The target is a thioredoxin-like fold domain-containing protein from Coriobacteriia, and the sequence used here may be just one domain of it.

Target sequence: MEIEYITRAGCPSCEAYRRAVIEPLSEEYPGRVRVHRAWDGFMERLNNAERITRVPMVVVTDGGREVMRLLEMPTLERLEDILEPA

The binder is a 123-residue nanobody, numbered sequentially along its chain rather than by an antibody scheme.

Starting design: QVQLQESGGGLVQAGSSLRLACAATGSDFRAYRYGWYRQAPGKQRGMVAIIFVGGTTTYADSVKGRFTISRDNAKNTVYLQMNSLKPEDTATYYCHAKKGPRPGGYGRPPQYWGQGTQVTVSS

This is the structural model for those sequences.
């Protein structure tokens, strides 16, 4: 499973979350955490079934397929639990 | 195996400072990230601060600007400097260790908890 963080330019809360959660997570799980700007090609592929209507957002993928969207911005610990199944 | 021993807890008045220490033994200290977590009666254990293997830190919003996590690799010790303590900081504080990054790895990295040290902040 992998973490897809969808963000936009000019968003201070997006940057705060990136520094506090996404950056440390990316360091701990190399190659399993990606950051996307809104409306890039990844979002077009992801949106073929359901639209992304707000940013920032966290999406969980498995083999490039969306398996989960998180309604609230998740904690570092929750994302780690998702990446480290028992 | 990593063993973690917390110290430095106590009873203090609001506005005071405390410094917690977590001594780690039994493993390569530098290969682990360390964190402080706290639990008050009737509440779930929550993250307070984490220091990652590379030295990056993150904090709970409720302690930002008041608490500082640090590590001393020569002494195999992690610290939590707690300034401007409030009654709501009252909890048992736990040290946590988790082995650092594993590129493309599967399964849960080894992790360990200390036994906890009590911090009580009176008004």
């Amino acid at each position: 499973m992998e973490i897809e963080y969808i963000t936009r330019a000019g968003c201070p809360s997006c940057e705060a979350y990136r520094r506090a959660v996404i950056e440390p997570l990316s360091e701990e799980y190399p190659g399993r955490v990606r950051v996307h700007r809104a409306w890039d090609g990844f979002m077009e592929r992801l949106n073929n079934a359901e639209r992304i209507t707000r940013v920032p957002m966290v999406v969980v993928t498995d083999g490039g397929r969306e398996v989960m969207r998180l309604l609230e911005m998740p904690t570092l610990e929750r994302l780690e639990d998702i990446l480290e199944p028992a | 195996q990593v063993q973690l021993q917390e110290s430095g807890g106590g009873l203090v008045q609001a506005g005071s400072s405390l410094r917690l220490a977590c001594a780690a033994t039994g493993s390569d200290f530098r290969a682990y990230r360390y964190g402080w977590y706290r639990q008050a009666p009737g509440k779930q254990r929550g993250m307070v601060a984490i220091i990652f293997v590379g030295g990056t830190t993150t904090y709970a919003d409720s302690v930002k600007g008041r608490f500082t996590i640090s590590r001393d690799n020569a002494k195999n010790t992690v610290y939590l400097q707690m300034n401007s303590l409030k009654p709501e900081d009252t909890a048992t504080y736990y040290c946590h260790a988790k082995k650092g990054p594993r590129p493309g790895g599967y399964g849960r990295p080894p992790q360990y908890w200390g036994q906890g040290t009590q911090v009580t902040v009176s008004s």

The site on the target comprises Ala20, Pro24, Glu27, Glu28, Leu76, Glu77, Glu80 and Asp81 in helices, and Tyr29, Glu84 and Pro85 in loops. Every structure and outcome here is a computed prediction, untested by experiment. Each step mutates the best design so far, called the parent.

## Step 1: G54K+P109R

Compared with the starting design, the binder carrying G54K+P109R shows a predicted gain in affinity. In CDR3, Pro109 only rests against the target's Glu84. Arg109 keeps that contact and adds salt bridges to Glu28 and Glu84, a hydrogen bond to Tyr29 and a backbone hydrogen bond to Glu84. The binder's neighboring Arg108 also comes to lie against target Ala86.

Position 54, in CDR2, has no lasting contact before or after. A long, positive side chain reaching into an acidic patch is the likelier source of the gain, though the two mutations are not separated here. Both carry forward.

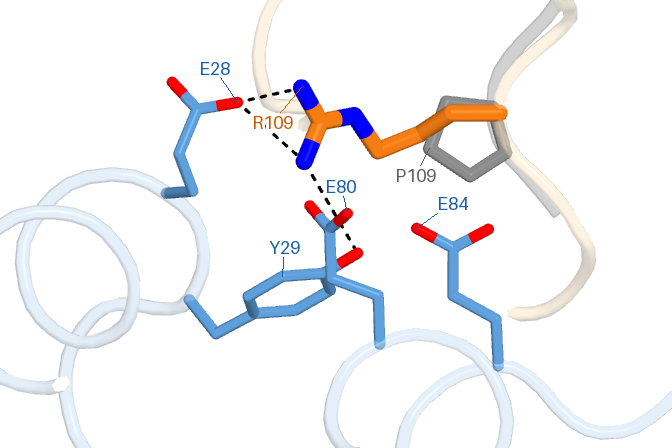
P109R near target Glu28, Tyr29, Glu80 and Glu84, with the old side chain gray, the new one orange and the target's residues blue. Each close-up shows one of several predicted models, with close polar atoms joined by dashes; the text follows the consensus of the predictions, so the two can differ.

## Step 2: I50T+R109L

The I50T+R109L variant is predicted to engage the target far less strongly than the parent, and cannot be placed on it reliably. Ile50 in CDR2 only grazes the target's Leu76 and Glu77, whereas Arg109 holds a whole polar network. Leucine cannot form salt bridges, which is a plausible cause, but the smaller, more polar Thr50 may contribute.

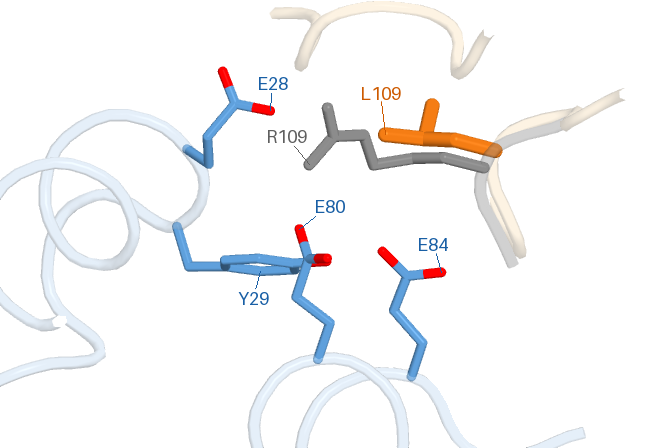
R109L overlaid on the parent's pose, with target Glu28, Tyr29, Glu80 and Glu84.

## Step 3: K99E+R109P

K99E+R109P makes for a worse binder in the prediction. Restoring proline leaves position 109 with only its packing against target Glu84. The binder's Arg108 picks up a salt bridge to Glu84 but loses touch with Ala86. Position 99, in CDR3, has no stable contact as lysine or glutamate, although reversing its charge near an acidic surface could add to the loss.

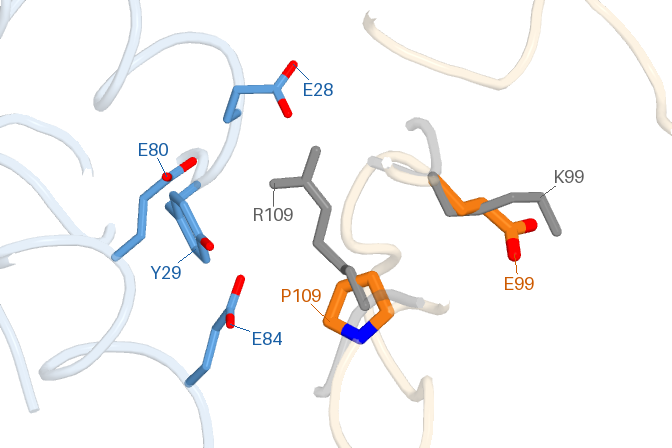
R109P and K99E, shown with target Glu28, Tyr29, Glu80 and Glu84.

## Step 4: R33D

With R33D, modelled binding deteriorates sharply, and no dependable pose emerges. Arg33 in CDR1 forms salt bridges with the target's Glu28 and Glu80, tying the binder to two separate helices. Aspartate is much shorter and would bring a negative charge toward both carboxylates, so attraction probably turns into repulsion.

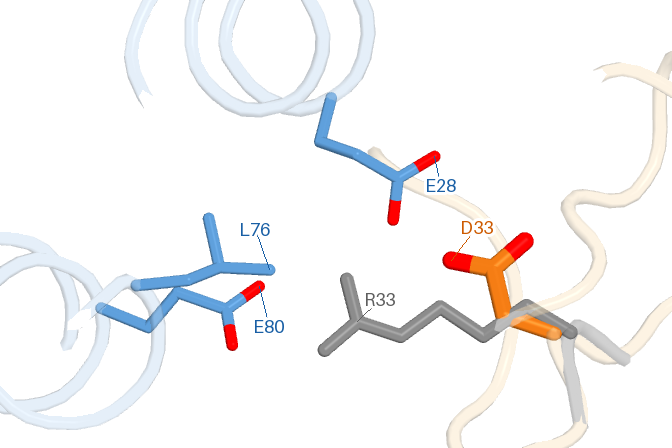
R33D superimposed on the parent's pose, beside target Glu28, Leu76 and Glu80.

## Step 5: G105D+Y106I+G107Q

Given G105D+Y106I+G107Q, the binder is expected to bind the target better. These CDR3 positions are peripheral. Position 105 has no persistent contact either way, Ile106 brushes target Pro85 where tyrosine had no steady partner, and Gln107 gives up glycine's faint contact with Glu84 and Pro85.

Such small differences do not explain the gain. Replacing two glycines may stiffen the loop, but no single mutation can be credited. All three join the parent, in which Arg109 now pairs with target Glu28 and Glu80.

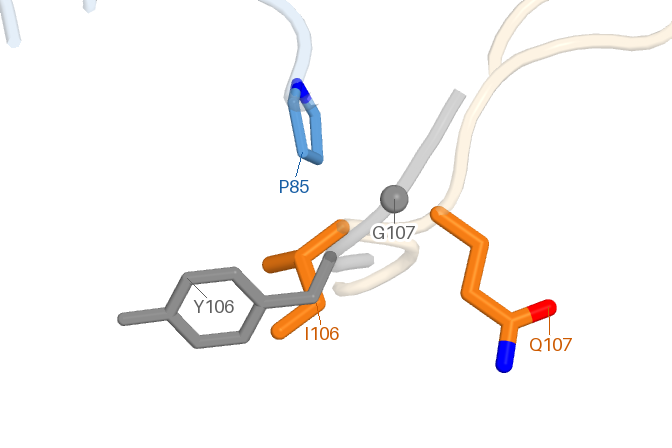
G107Q and Y106I, shown with target Pro85.

## Step 6: P101K

The P101K binder is predicted to underperform the parent by a wide margin. Pro101 in CDR3 lies against target Glu28. Lys101 instead sits against Pro85 and close to the like charge of the target's Arg32, and the pose shifts.

The binder's Arg33 and Arg109 both lose their salt bridges to Glu28, and its Phe52 leaves Pro24. New contacts, from binder Lys54 to Glu28 and from Thr56 to Pro24 and Glu27, evidently do not compensate. Even on an acidic target, the placement of a positive charge appears to matter.

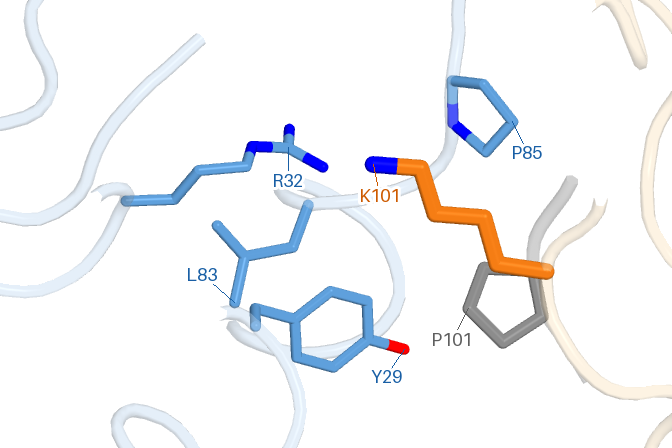
P101K with the parent laid onto the new pose, near target Tyr29, Arg32, Leu83 and Pro85.

## Step 7: R33I+F52V+P101N

Relative to the parent, R33I+F52V+P101N shows a large predicted loss of affinity, with no trustworthy pose. Three contacts with target Glu28 are altered at once: Arg33's salt bridge, Pro101's packing, and the Phe52 ring in CDR2, which also covers Pro24 and Leu76. Losing charge, ring area or loop rigidity could each be responsible.

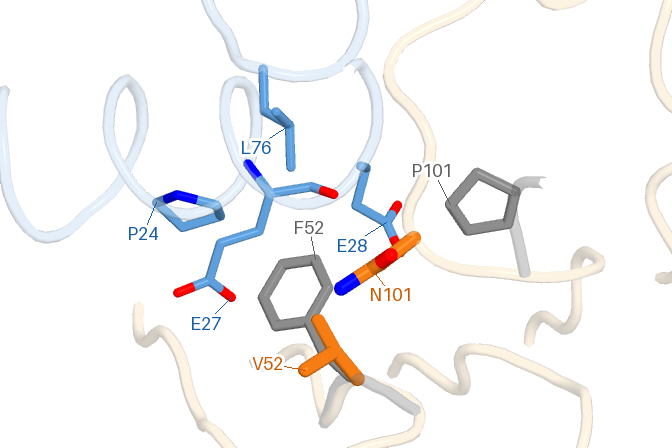
P101N and F52V overlaid on the parent's pose, with target Pro24, Glu27, Glu28 and Leu76.

## Step 8: K98R

The K98R variant engages the target much less strongly than the parent in the model. Lys98 in CDR3 forms salt bridges with target Glu80 and Glu84. Arginine keeps both and adds packing against Glu84, so the contacts do not account for the result. Its broader guanidinium group may fit less comfortably than lysine's compact amine.

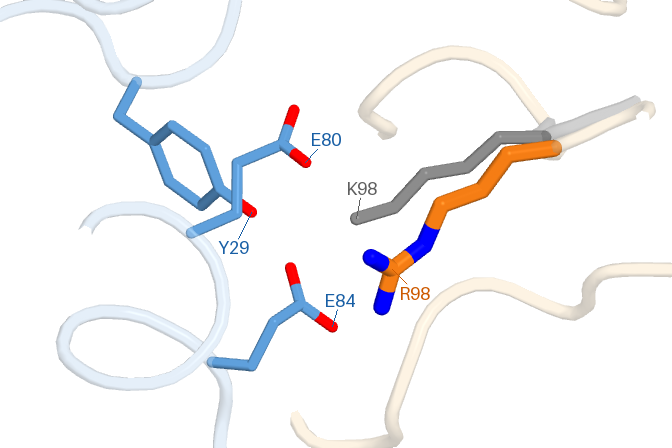
K98R beside target Tyr29, Glu80 and Glu84.

## Step 9: R109L

R109L on its own makes for a far worse predicted binder. Leu109 packs against target Glu84 and forms a backbone hydrogen bond to it, but the salt bridges to Glu28 and Glu80 and the hydrogen bond to Tyr29 disappear. The binder's Arg33 also lets go of Glu28.

Binder Thr56 gains a hydrogen bond to Glu27 and Pro101 settles against Tyr29, without making up the difference. Position 109 seems to need arginine's charged tip, and not merely a bulky side chain.

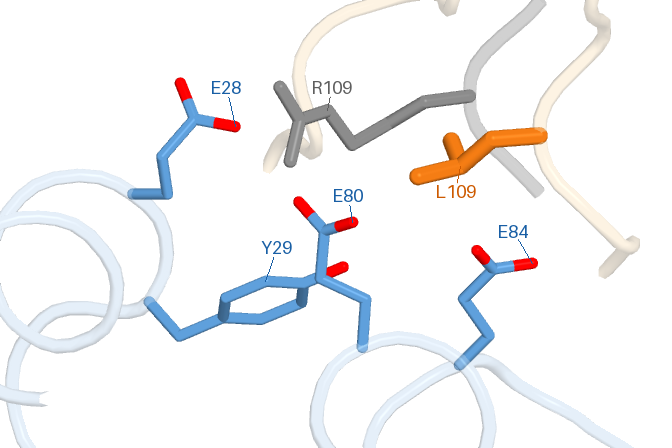
R109L among target Glu28, Tyr29, Glu80 and Glu84.

## Step 10: K98Y+R108D

Under K98Y+R108D, predicted binding deteriorates severely, and the binder adopts a different pose. Tyr98 trades lysine's salt bridges to target Glu80 and Glu84 for packing on Glu77 and a hydrogen bond to Asp81. Arg108 only skims Glu84, Pro85 and Ala86 in this parent, and Asp108 has no regular partner. Removing two positive charges and adding a negative one probably suits this acidic surface poorly.

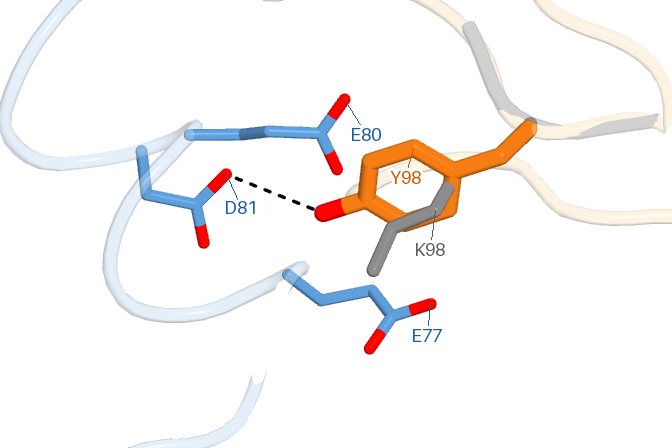
K98Y with the parent laid onto the new pose, near target Glu77, Glu80 and Asp81.

## Step 11: R33K+K98R+R109N

If given R33K+K98R+R109N, the binder is expected to bind far worse. Lys33 preserves the salt bridges to target Glu28 and Glu80, and Arg98 adds Asp81 to its pairing with Glu80 and Glu84. Asn109 contacts only Glu84, giving up arginine's links to Glu28, Tyr29 and Glu80.

The binder's Thr56 and Pro101 again reach Glu27 and Tyr29, respectively. Since K98R alone is already costly, this step cannot show whether lysine is acceptable at 33.

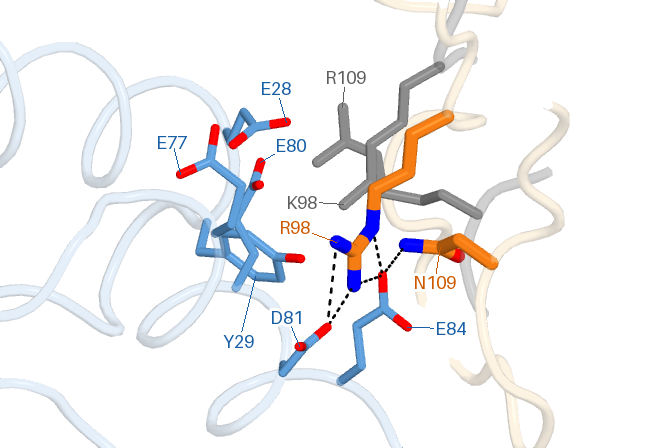
K98R and R109N, shown with target Glu28, Tyr29, Glu77, Glu80, Asp81 and Glu84.

## Step 12: F52V

The F52V binder falls far short of the parent in the prediction. Phenylalanine spans the target's Pro24, Glu28 and Leu76, while valine reaches only Glu28. The binder's Ile50 takes up contact with Leu76, and its Thr56 with Pro24 and Glu27. These smaller side chains apparently cannot replace one broad ring over the nonpolar part of the site.

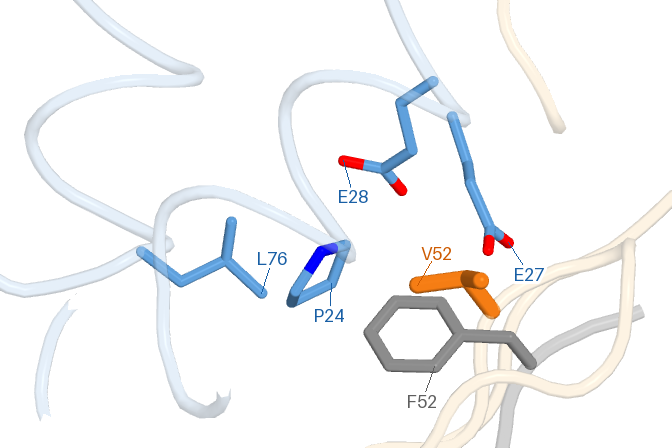
F52V near target Pro24, Glu27, Glu28 and Leu76.

## Step 13: K98L+I106M+R109N

Against the parent, K98L+I106M+R109N shows a steep drop in computed affinity, and its position on the target is unresolved. Neutral side chains at 98 and 109 cannot keep the salt bridges to target Glu28, Glu80 and Glu84. That probably matters more than the change at Ile106, which only grazes Pro85.

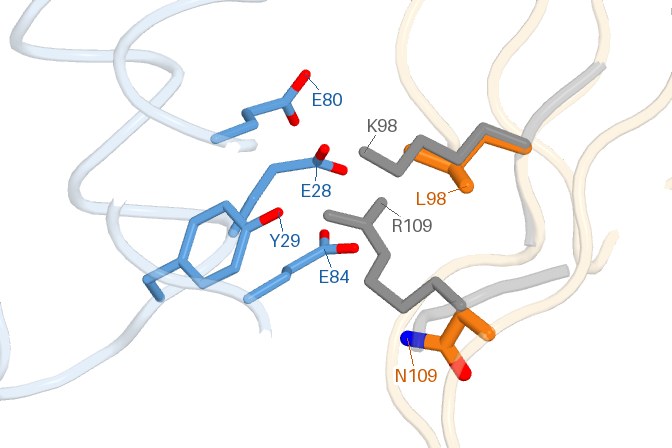
R109N and K98L superimposed on the parent's pose, with target Glu28, Tyr29, Glu80 and Glu84.

## Step 14: F52I+R109L

The F52I+R109L variant is predicted to engage the target far more weakly, with no credible pose. Isoleucine lacks the flat ring that covers target Pro24, Glu28 and Leu76, and leucine lacks the charge that holds Glu28 and Glu80. R109L causes a large loss by itself, so the effect of F52I stays uncertain.

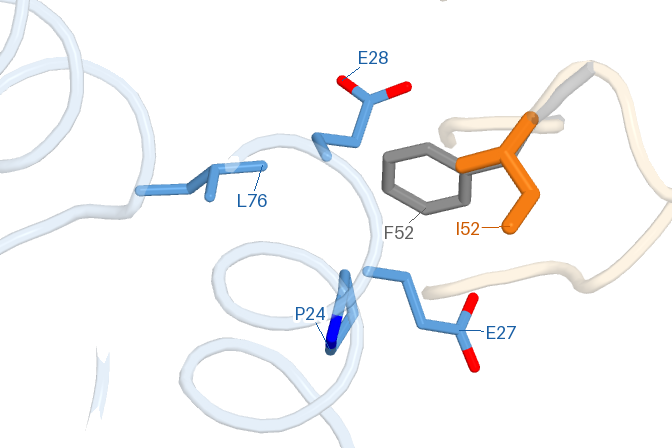
F52I overlaid on the parent's pose, beside target Pro24, Glu27, Glu28 and Leu76.

## Step 15: G100S

G100S makes for a better binder in the model. Neither glycine nor serine at this CDR3 position has a lasting target contact. The adjacent Pro101 now lies against target Tyr29 as well as Glu28, and binder Thr56 forms a hydrogen bond to Glu27.

Both contacts also occur in poorer variants, so they are not a sufficient explanation. Serine may steady the loop while leaving its salt bridges intact. The mutation carries forward.

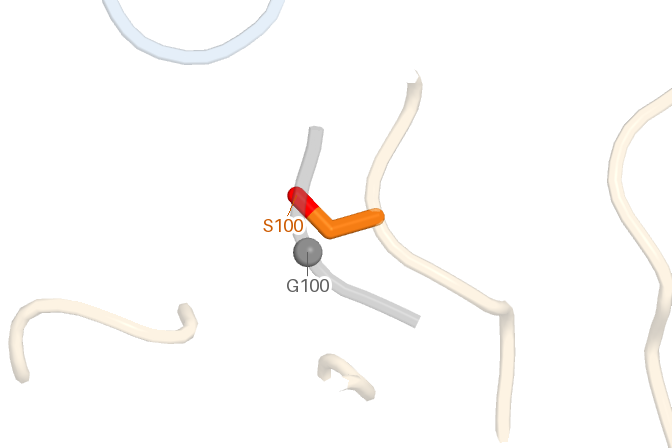
G100S, with no target residue close enough to be drawn.

## Step 16: R33S+D105Y+R108S

With R33S+D105Y+R108S, predicted binding deteriorates greatly, and the model finds no reliable placement. In the current parent, Arg108 forms salt bridges with target Asp81 and Glu84 and hydrogen bonds to the backbone of Asp81 and Pro85. Serine is too short and uncharged to reproduce this network, or Arg33's hold on Glu28 and Glu80. Asp105 just brushes Pro85, making the two arginines the likelier cause.

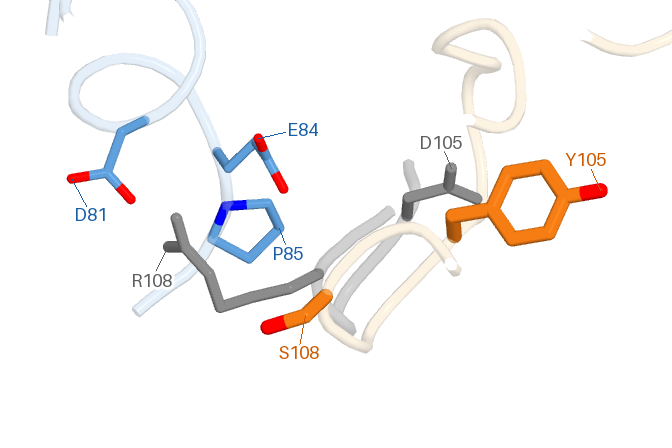
R108S and D105Y laid onto the parent's pose, with target Asp81, Glu84 and Pro85.

## Step 17: T58A+K98R+I106T

Given T58A+K98R+I106T, the binder is expected to bind much worse, and its pose is uncertain. Thr58 in CDR2 rests on target Ala20 and forms a hydrogen bond to its backbone, for which alanine has no hydroxyl. Ile106 has only marginal contact with Pro85. K98R, at the position that pairs with Glu80 and Glu84, may be enough to explain the loss.

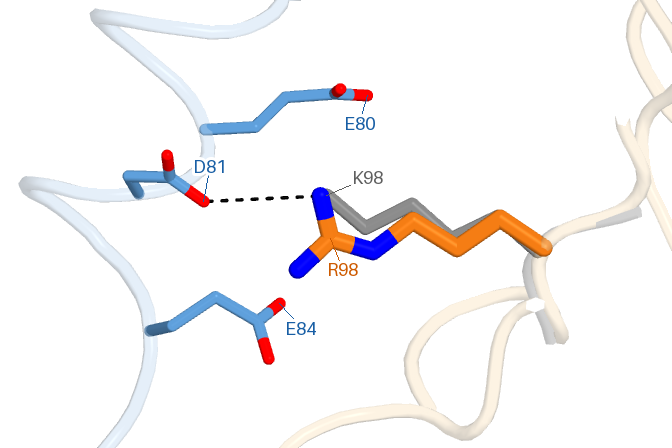
K98R beside target Glu80, Asp81 and Glu84.

## Step 18: R33H+P101K

The R33H+P101K binder is computed to underperform the parent heavily, and it docks differently. His33 forms a hydrogen bond to target Glu84 in place of arginine's salt bridges to Glu28 and Glu80. Lys101 abandons proline's packing on Glu28 and Tyr29 to pair with Glu80 and Asp81 and rest on Glu84. Lysine finds acidic partners this time, but apparently at the cost of a more favorable overall arrangement.

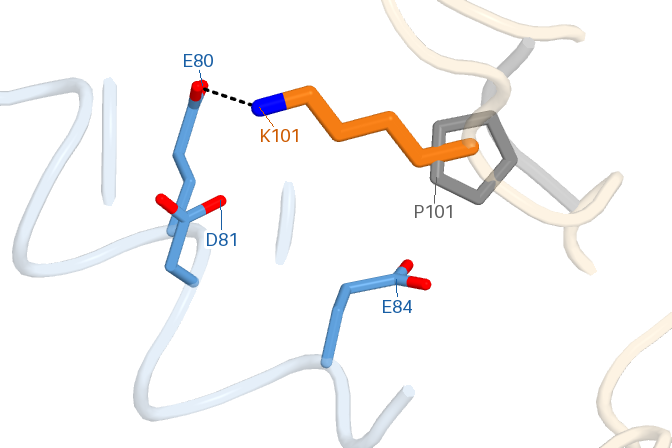
P101K with the parent laid onto the new pose, near target Glu80, Asp81 and Glu84.

## Step 19: K98R+R108N

Compared with the parent, K98R+R108N shows a large predicted loss of affinity, and no convincing pose is found. Asparagine can form hydrogen bonds, but it lacks the reach and charge with which Arg108 holds target Asp81 and Glu84. Because Lys98, the partner of Glu80 and Glu84, also changes, the separate cost of R108N is unknown.

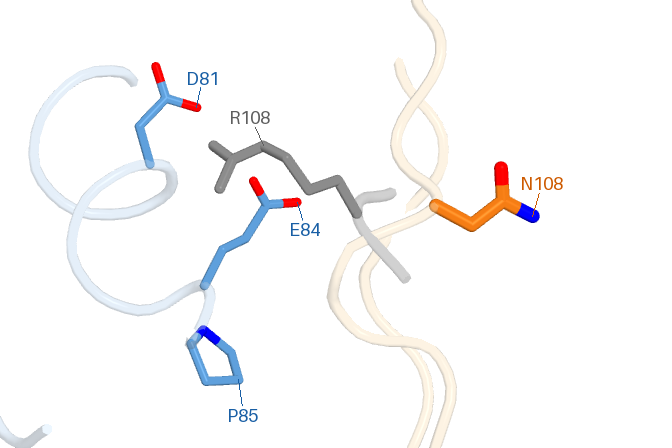
R108N, shown with target Asp81, Glu84 and Pro85.

## The resulting design

The best design is the one from step 15, which carries G54K+G100S+G105D+Y106I+G107Q+P109R. It is predicted to bind far better than the starting design, with moderate confidence in the modelled interface.

Final design: QVQLQESGGGLVQAGSSLRLACAATGSDFRAYRYGWYRQAPGKQRGMVAIIFVKGTTTYADSVKGRFTISRDNAKNTVYLQMNSLKPEDTATYYCHAKKSPRPGDIQRRPQYWGQGTQVTVSS

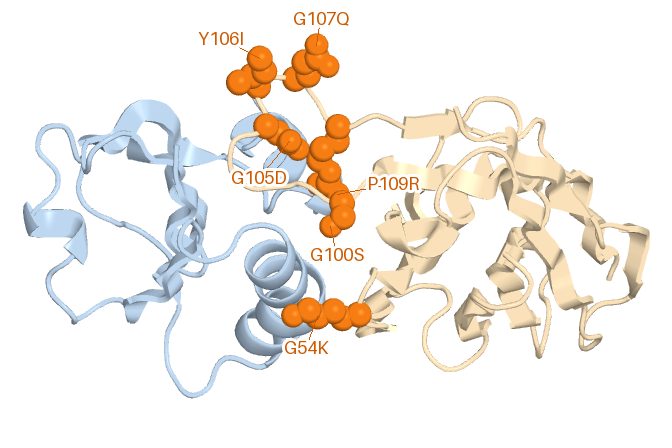
The whole final complex, with the target pale blue, the binder pale orange and the side chains that differ from the start as orange spheres.

## What this target wants

The predictions favor precisely placed positive charges against the target's Glu28, Glu80, Asp81 and Glu84. On the binder, that means Arg33 between Glu28 and Glu80, Lys98 between Glu80 and Glu84, and Arg109 reaching Glu28, Tyr29 and Glu80. Arg108 covers Asp81 and Glu84, although it is never mutated alone.

They also favor a broad aromatic side chain at binder position 52, over target Pro24, Glu28 and Leu76, and proline at 101, against Glu28 and Tyr29. Hydrogen bonds from the binder's framework Tyr37 to Glu77, Thr56 to Glu27 and Thr58 to the Ala20 backbone complete the interface, but their individual worth is untested. Further predicted gains come from CDR3 positions 100 and 105 to 107, which have little target contact and may act through loop shape.

The changes to avoid, on these predictions, are an acid at 33, a neutral side chain at 109, a small one at 52 and lysine at 101. Arginine at 98 is also disfavored in every variant that carries it, even where the salt bridges survive.